Biochemist: A lysine on a helix of ribose-5-phosphate isomerase, from the Parcubacteria group, meets both the framework and CDR2 of this nanobody.

The target is: MIIYIGADHKGFNLKEQIKKYLDQSGYSVLDMGNASKDESDNYPAFAKAVVHEVQGDTANRRGILMCGSGAGMCITANKFAGIRASIAFSPDHASAIKQEDDVNVLCLAADYLEPEQAKKIIAIWMQTSFDEEQRHKDRIEQIRQMEVELGLWK

The starting nanobody is: QVQLVESGGGLVQAGGSLRLSCAASGSIYGIGAMGWYRQAPGKQRELVAVIVNGVDIIYADSVEGRSTISSDNAKNTVYLQLSSLKPEDTAVYYCNAFVRTRSSGRRYHDYWGQGTQVTVSS

The two are predicted to dock like this:
């Protein structure tokens, strides 16, 4: 399992703390940027870098994206086929979106989360399995079919 | 039903140590996380230490280097060792368990103990 992380200037400090936590916890982590705090950076470039890697192997790769509200990262990530990105604001929410929707990219709102809260959200998300219920599989398949119809798969 | 039984609180002199324990009982099918939170008078409840799935450990910065959390999964029990105690550590300490039960199916829910008072005198 490889985790790809990315953040804009608003998510930068949180990203650095999360990277340290994940490294210390024994995860393989690749930082897709920004490498320094740059007040003029644009979150879509970092979202694209992360989800492009996750898209290459959604079974064995995960993404974590951080910005102010989490919304811009989530919107951008969901433009890419095979990506199921969601904001998570609590451990309960993180477990539910993984169990029910098999979220493979987590979006965190750096303006609203303390680092310890974000770490617990990530840990629960990483340790939760998709529940494999037929009704949940059917919804994911419907999303995949919509992506095919829109020509998003290459 | 899930019950959390806390022990180990009390009065301690600054610089001293305490060991808190919490045993979870009831119809538990799976433990997502167990740990400790605390609430000082007039403050919000805050995370102290949590073990996620028996593997990932999270400490609050305020207790890092002075606390150790461990678990005994066979007994559904979590322990918190606090050392080098300061008056600022005075709070009610709450055990938290994020678990699946017979009635909840695959969904996890938070359960809380009644809390145990820790008072650090100067």
């Amino acid at each position: 399992m490889i985790i790809y992380i990315g953040a804009d200037h608003k998510g930068f400090n949180l990203k650095e703390q999360i990277k340290k936590y994940l490294d210390q916890s024994g995860y393989s982590v690749l930082d897709m940027g920004n490498a320094s705090k740059d007040e003029s950076d644009n979150y879509p470039a970092f979202a694209k870098a992360v989800v492009h890697e996750v898209q290459g192997d959604t079974a064995n790769r995960r993404g974590i994206l951080m910005c102010g509200s989490g919304a811009g990262m989530c919107i951008t990530a969901n433009k890419f086929a095979g990506i199921r990105a969601s904001i998570a604001f609590s451990p309960d929410h993180a477990s539910a979106i993984k169990q029910e929707d098999d979220v493979n990219v987590l979006c965190l709102a750096a303006d609203y989360l303390e680092p310890e809260q974000a770490k617990k959200i990530i840990a629960i998300w990483m340790q939760t399995s998709f529940d494999e219920e037929q009704r949940h599989k059917d919804r994911i398949e419907q999303i995949r079919q919509m992506e095919v119809e829109l020509g998003l798969w290459k | 039903q899930v019950q959390l039984v806390e022990s180990g609180g009390g009065l301690v002199q600054a610089g001293g140590s305490l060991r808190l324990s919490c045993a979870a009982s009831g119809s538990i099918y799976g433990i997502g996380a167990m740990g400790w939170y605390r609430q000082a008078p007039g403050k919000q409840r805050e995370l102290v230490a949590v073990i996620v799935n028996g593997v990932d450990i999270i400490y609050a910065d305020s207790v890092e280097g002075r606390s150790t959390i461990s678990s005994d999964n066979a007994k559904n029990t979590v322990y918190l060792q606090l050392s080098s105690l300061k008056p600022e550590d005075t709070a009610v300490y709450y055990c938290n368990a994020f678990v699946r039960t017979r009635s909840s199916g695959r969904r996890y829910h938070d359960y809380w103990g009644q809390g145990t008072q820790v008072t650090v005198s100067s």

Structural biologist: That is target K120, which hydrogen-bonds to binder Y37 and lies against binder I58. All structures and binding effects here are computed, not measured. Numbering runs sequentially along each chain, without an antibody scheme.

Biochemist: What do the binder replacements I58M in CDR2 and R106Q in CDR3 do?

Structural biologist: The variant ranks far worse than the start, which remains our reference, the best design so far. I58 normally touches target Y21, K119 and K120, while R106 forms salt bridges with target D131 and E133. No reliable pose emerges, so the cause is unclear.

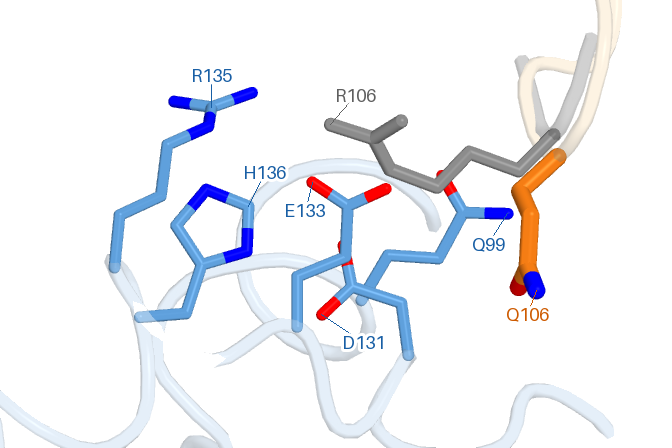
R106Q, overlaid on the earlier pose near target Q99, D131, E133 and R135, with the old side chain gray, the new orange and target residues blue. These views use one predicted model apiece and draw its polar contacts as dashes; the description keeps to bonds found in a majority of the models.

Biochemist: And N53S with R106G?

Structural biologist: That ranks better and becomes the reference. S53 still touches target Q127, though without the asparagine's hydrogen bond. Glycine gives up the arginine's salt bridges but also removes a positive charge near target R135. Binder D56 and Y108 gain packing against target Y27 and S95, respectively, perhaps because the loops settle differently.

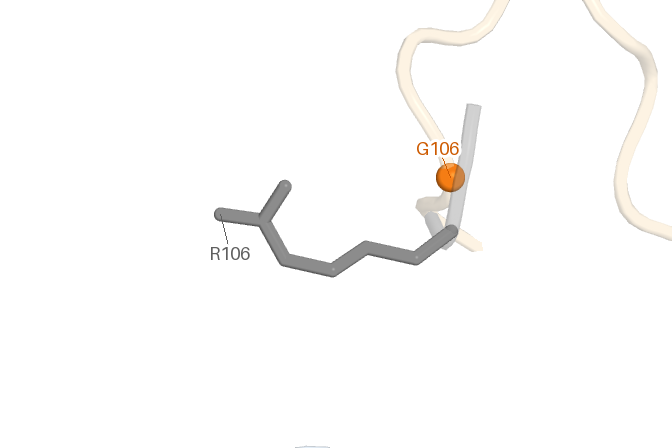
R106G, with the old binder overlaid on the new pose and no target residue near enough to draw.

Biochemist: How about D56Y and R107S?

Structural biologist: Together they rank far worse, with no dependable pose. In the reference, D56 hydrogen-bonds to target Y27 and Q127, and R107 pairs with target D92. Either the added ring or the lost salt bridge could be responsible.

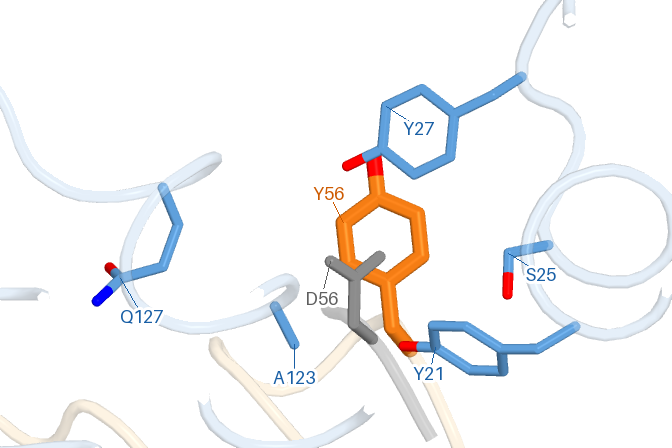
D56Y beside target Y21, Y27, A123 and Q127.

Biochemist: What happens with V55S and Y108N?

Structural biologist: This variant ranks worse. Serine loses the valine's contact with target Q127. Y108 has a backbone hydrogen bond to target D92 and rests on target S95, whereas asparagine only grazes them. Both smaller, polar side chains probably cover too little surface.

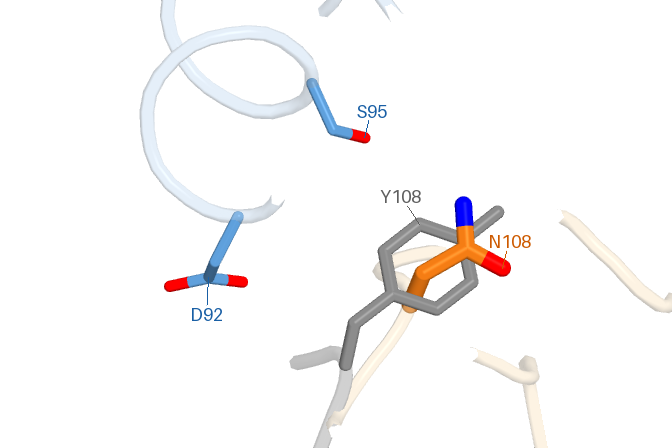
Y108N beside target D92 and S95.

Biochemist: And I58V with Y108F?

Structural biologist: It ranks about the same, so the reference stays. Valine keeps target Y21 and K119 but loses K120, and F108 makes only glancing contact. New packing may compensate: binder V50, V52 and F98 reach target K120, Q127 and S95, respectively.

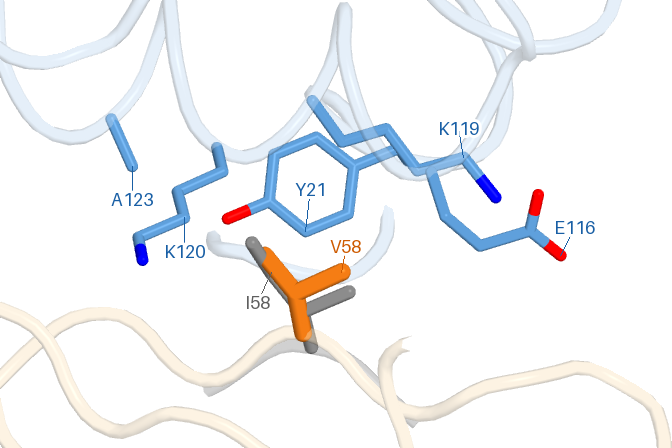
I58V among target Y21, K119 and K120.

Biochemist: What about V52A and F98W?

Structural biologist: They rank far worse, and the binder cannot be placed reliably. V52 normally covers target A123 and I124, while F98, in CDR3, meets target P91, D92 and I124. Alanine may leave a gap and tryptophan may crowd its site.

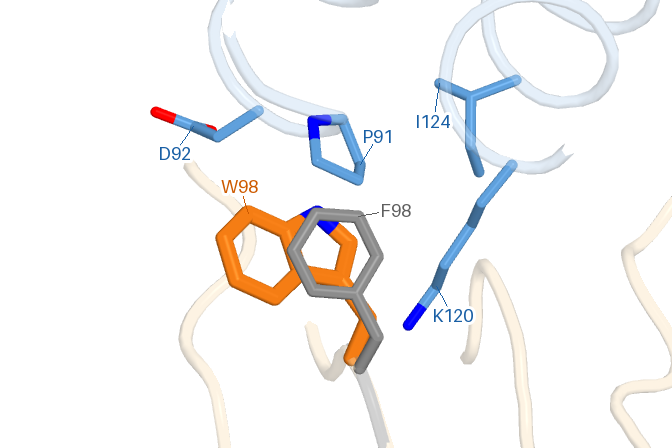
F98W, overlaid on the earlier pose near target P91, D92, K120 and I124.

Biochemist: How do D56L and F98L fare?

Structural biologist: This pair ranks far better and is carried forward. L56 trades the aspartate's hydrogen bonds for packing against target A123 and Q127, and L98 keeps the phenylalanine's partners. Binder I57 and G106 gain backbone hydrogen bonds to target Y21 and Q99, and binder V50 meets target K120, although binder R107 loses its bridge to target D92. Leucine is easier to bury than aspartate and smaller than phenylalanine, so either replacement might improve the fit.

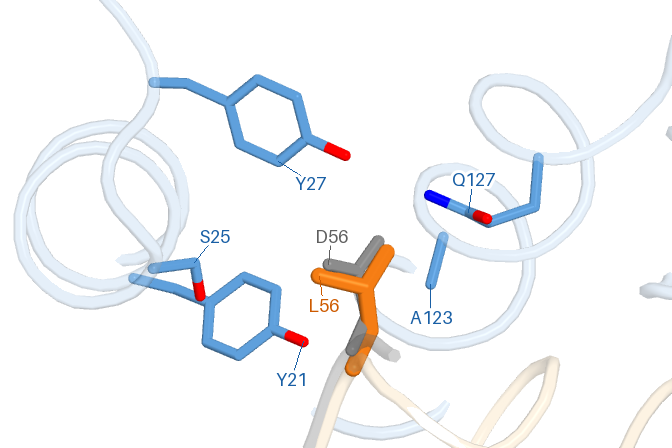
D56L among target Y21, Y27, A123 and Q127.

Biochemist: What comes of V52F with D110R?

Structural biologist: It ranks far worse, without a trustworthy pose. Binder D110 lies near target D92, so reversing its charge could relieve repulsion. But V52 already sits against target A123, I124 and Q127, where a ring may not fit easily. The two effects cannot be separated.

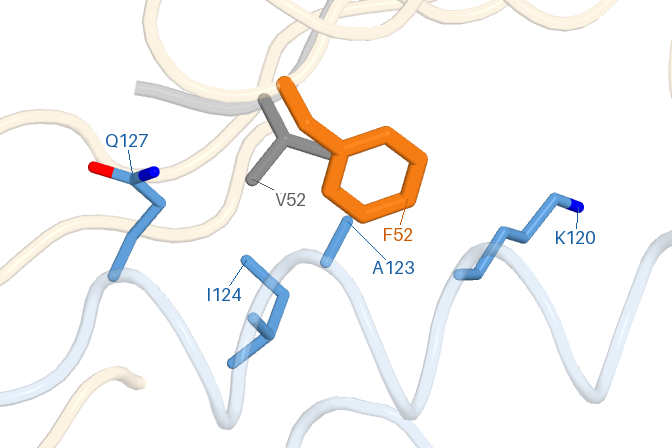
V52F beside target K120, A123, I124 and Q127.

Biochemist: And G106H with R107Y?

Structural biologist: That variant ranks far worse. H106 keeps the backbone hydrogen bond to target Q99 and adds packing there. Y107 still touches target A96, but offers target E100 a neutral hydrogen bond in place of a salt bridge. The lost charge pairing may outweigh the added contact.

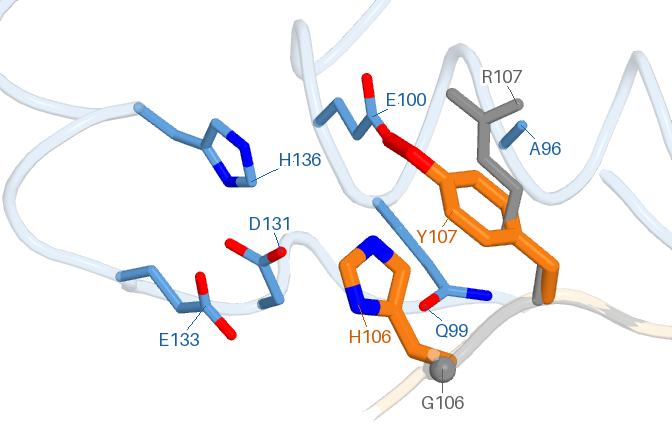
G106H and R107Y near target A96, Q99 and E100.

Biochemist: What do G106Y and Y108F give?

Structural biologist: The ranking is essentially unchanged, and neither is kept. Y106 loses the backbone bond to target Q99, but binder R100 picks up a hydrogen bond to that residue. F108 lies against target D92 as well as S95, suggesting that the tyrosine hydroxyl is dispensable.

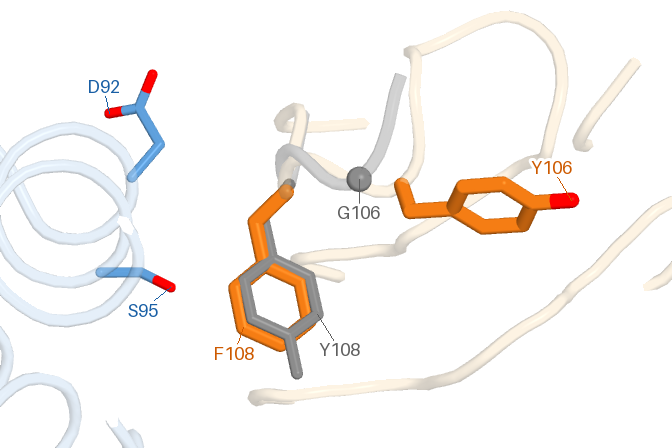
Y108F and G106Y with target D92 and S95.

Biochemist: How about L56Q and L98H?

Structural biologist: These rank far worse. Q56 loses the packing against target A123 and Q127, and H98 keeps target P91 but not D92 or I124. The backbone bond from binder I57 to target Y21 also goes. Polar groups seem poorly suited to at least one of these sites.

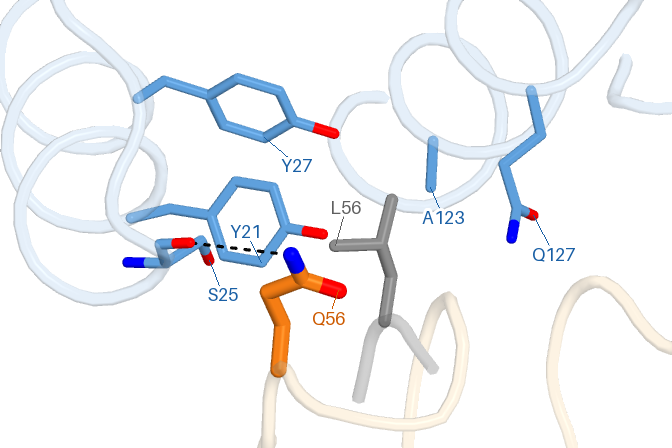
L56Q near target Y21, S25, Y27, A123 and Q127.

Biochemist: And V50T with I58Y?

Structural biologist: The pair ranks far worse and yields no credible pose. V50 and I58 both lean on target K120, whose long hydrocarbon stem suits nonpolar neighbours. Threonine's hydroxyl or tyrosine's bulk could disturb that arrangement.

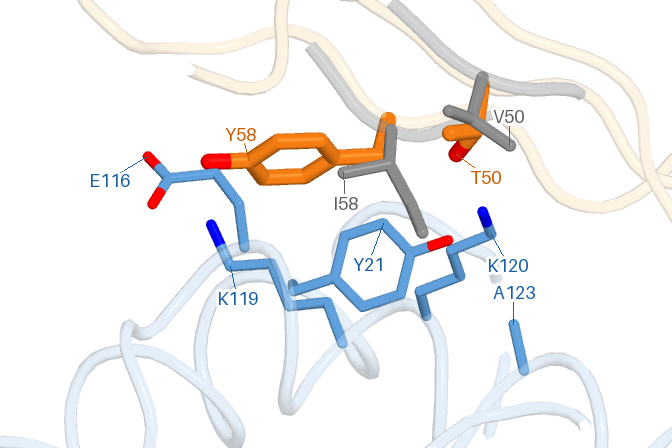
I58Y and V50T, overlaid on the earlier pose near target Y21, K119 and K120.

Biochemist: What happens with L56I and L98F?

Structural biologist: They rank far worse, although both stay hydrophobic. I56 only brushes target A123 and Q127, while F98 retains the leucine's partners. Binder I57 loses its bond to target Y21, and binder Y108 leaves target S95. Shape appears to matter: isoleucine branches closer to the backbone, and phenylalanine needs more room.

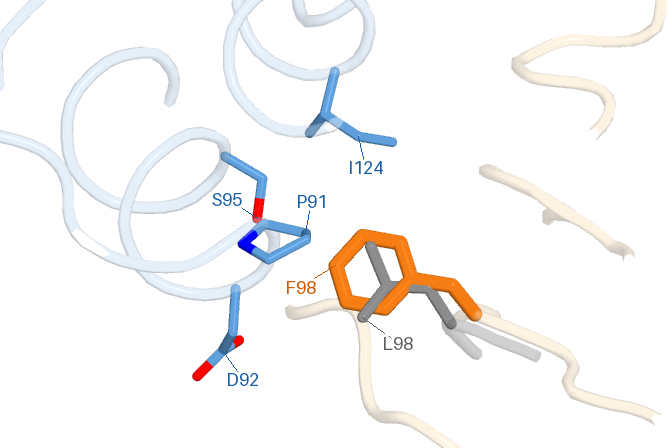
L98F among target P91, D92, S95 and I124.

Biochemist: What about V52D and I58F?

Structural biologist: This combination ranks far worse, with its placement uncertain. Aspartate would put a charge against nonpolar target A123 and I124, and phenylalanine may crowd target Y21, K119 and K120.

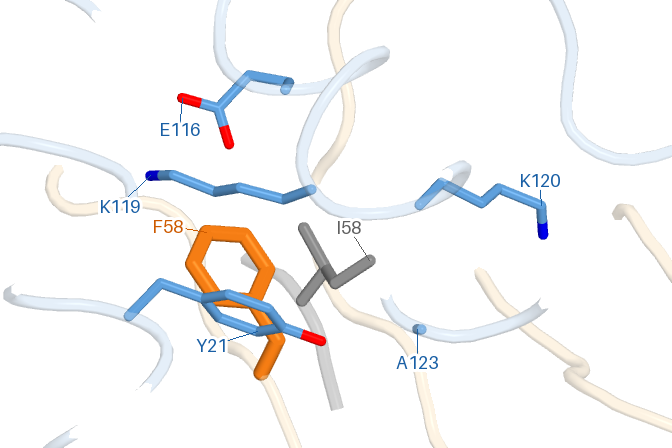
I58F beside target Y21, K119 and K120.

Biochemist: And V52F paired with Y108D?

Structural biologist: It also ranks far worse. F52 touches target K120, A123, I124 and Q127, and binder G32, S53 and G54 gain hydrogen bonds to that glutamine. However, binder L47 and V50 lose target E116 and K120, suggesting a shifted fit. D108 gives up the packing against target S95 and brings a negative charge near target D92. Added hydrogen bonds evidently do not guarantee stronger predicted binding.

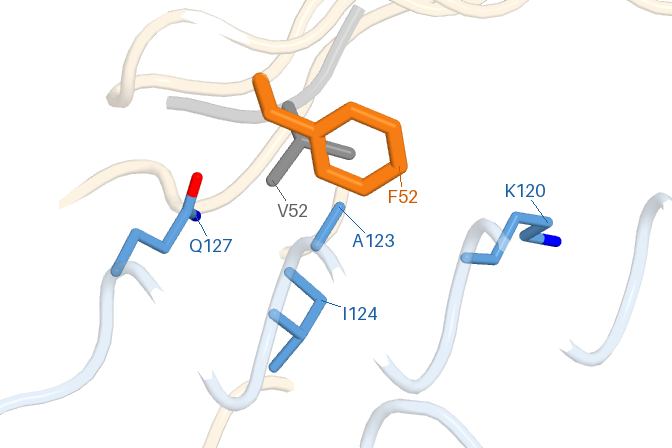
V52F among target K120, A123, I124 and Q127.

Biochemist: How do G106Q and Y108V do?

Structural biologist: They rank far worse. Q106 adds packing against target Q99 and D131, and V108 swaps packing for a backbone bond at target S95. Meanwhile, binder R107 switches its salt bridge from target E100 to D92, and binder I57 loses its bond to target Y21. That rearrangement may cost more than the local gains provide.

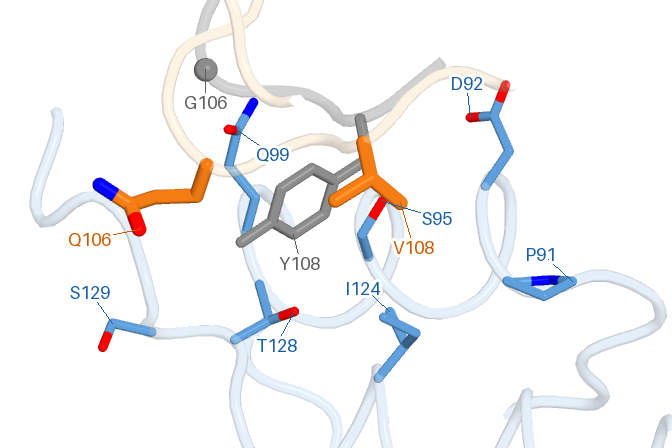
G106Q and Y108V near target D92, S95 and Q99, with the old binder overlaid on the new pose.

Biochemist: What do L56V and L98W give?

Structural biologist: A variant that ranks far worse and has no well-defined pose. Valine may fall short of target A123 and Q127, while tryptophan may be too large beside target P91, D92 and I124. That fits the earlier W98 variant, though neither isolates the tryptophan.

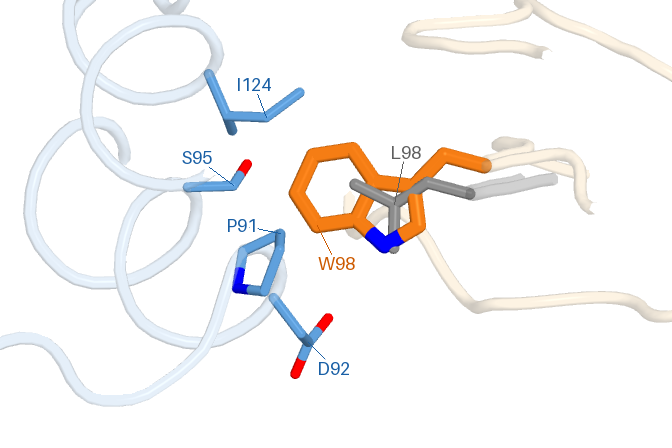
L98W near target P91, D92, S95 and I124.

Biochemist: And G32L with I57T?

Structural biologist: This one ranks better and becomes the reference. In CDR1, G32 hardly reaches target I124, whereas leucine rests against it, plausibly extending the hydrophobic cover. T57 preserves the bond to target Y21, which uses the backbone. Binder S53 gains a hydrogen bond to target Q127, and binder Y108 moves from target S95 to Q99. Neither replacement can take sole credit.

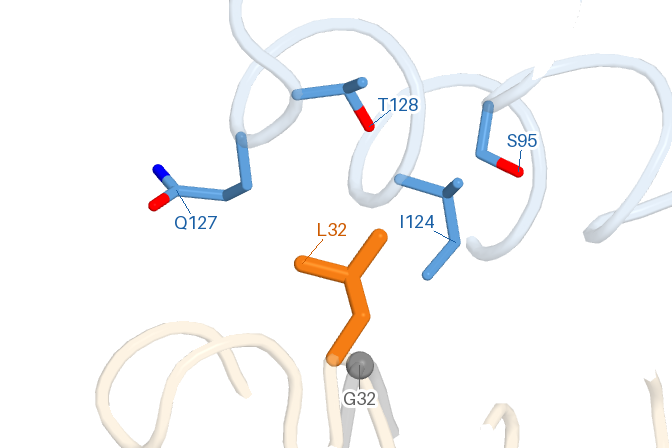
G32L beside target S95, I124, Q127 and T128.

Biochemist: Which design is best overall?

Structural biologist: That last reference, which ranks far better than the start and has a confidently predicted interface. It carries G32L, N53S, D56L, I57T, F98L and R106G.

Its sequence is: QVQLVESGGGLVQAGGSLRLSCAASGSIYGILAMGWYRQAPGKQRELVAVIVSGVLTIYADSVEGRSTISSDNAKNTVYLQLSSLKPEDTAVYYCNALVRTRSSGGRYHDYWGQGTQVTVSS

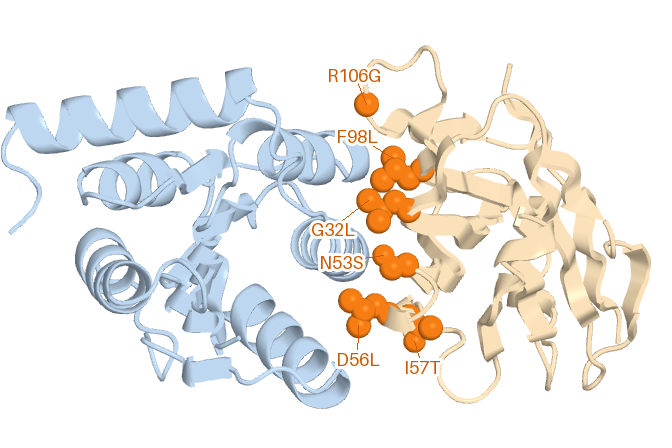
The whole final complex, with the target pale blue, the binder pale orange and side chains that differ from the start as orange spheres.

Biochemist: So what does this target want from a binder?

Structural biologist: The predictions favor medium-sized aliphatic side chains against its helices. Binder L32, V52 and L98 surround target I124, binder L56 covers target Y27, A123 and Q127, and binder V50 and I58 flank target K120. Valine also appears tolerable at 58.

Around that core, they favor hydrogen bonds from binder Y37 and N96 to target K120, from binder S53 to target Q127, and from the backbone at binder 57 and 106 to target Y21 and Q99. CDR3 does best with arginine at 107, paired with target E100, and an aromatic ring at 108.

They disfavor bulky rings at binder 52, 58 and 98, polar or charged replacements in the core, and beta-branched residues at 56. Because the replacements come in pairs, each of these preferences remains an inference.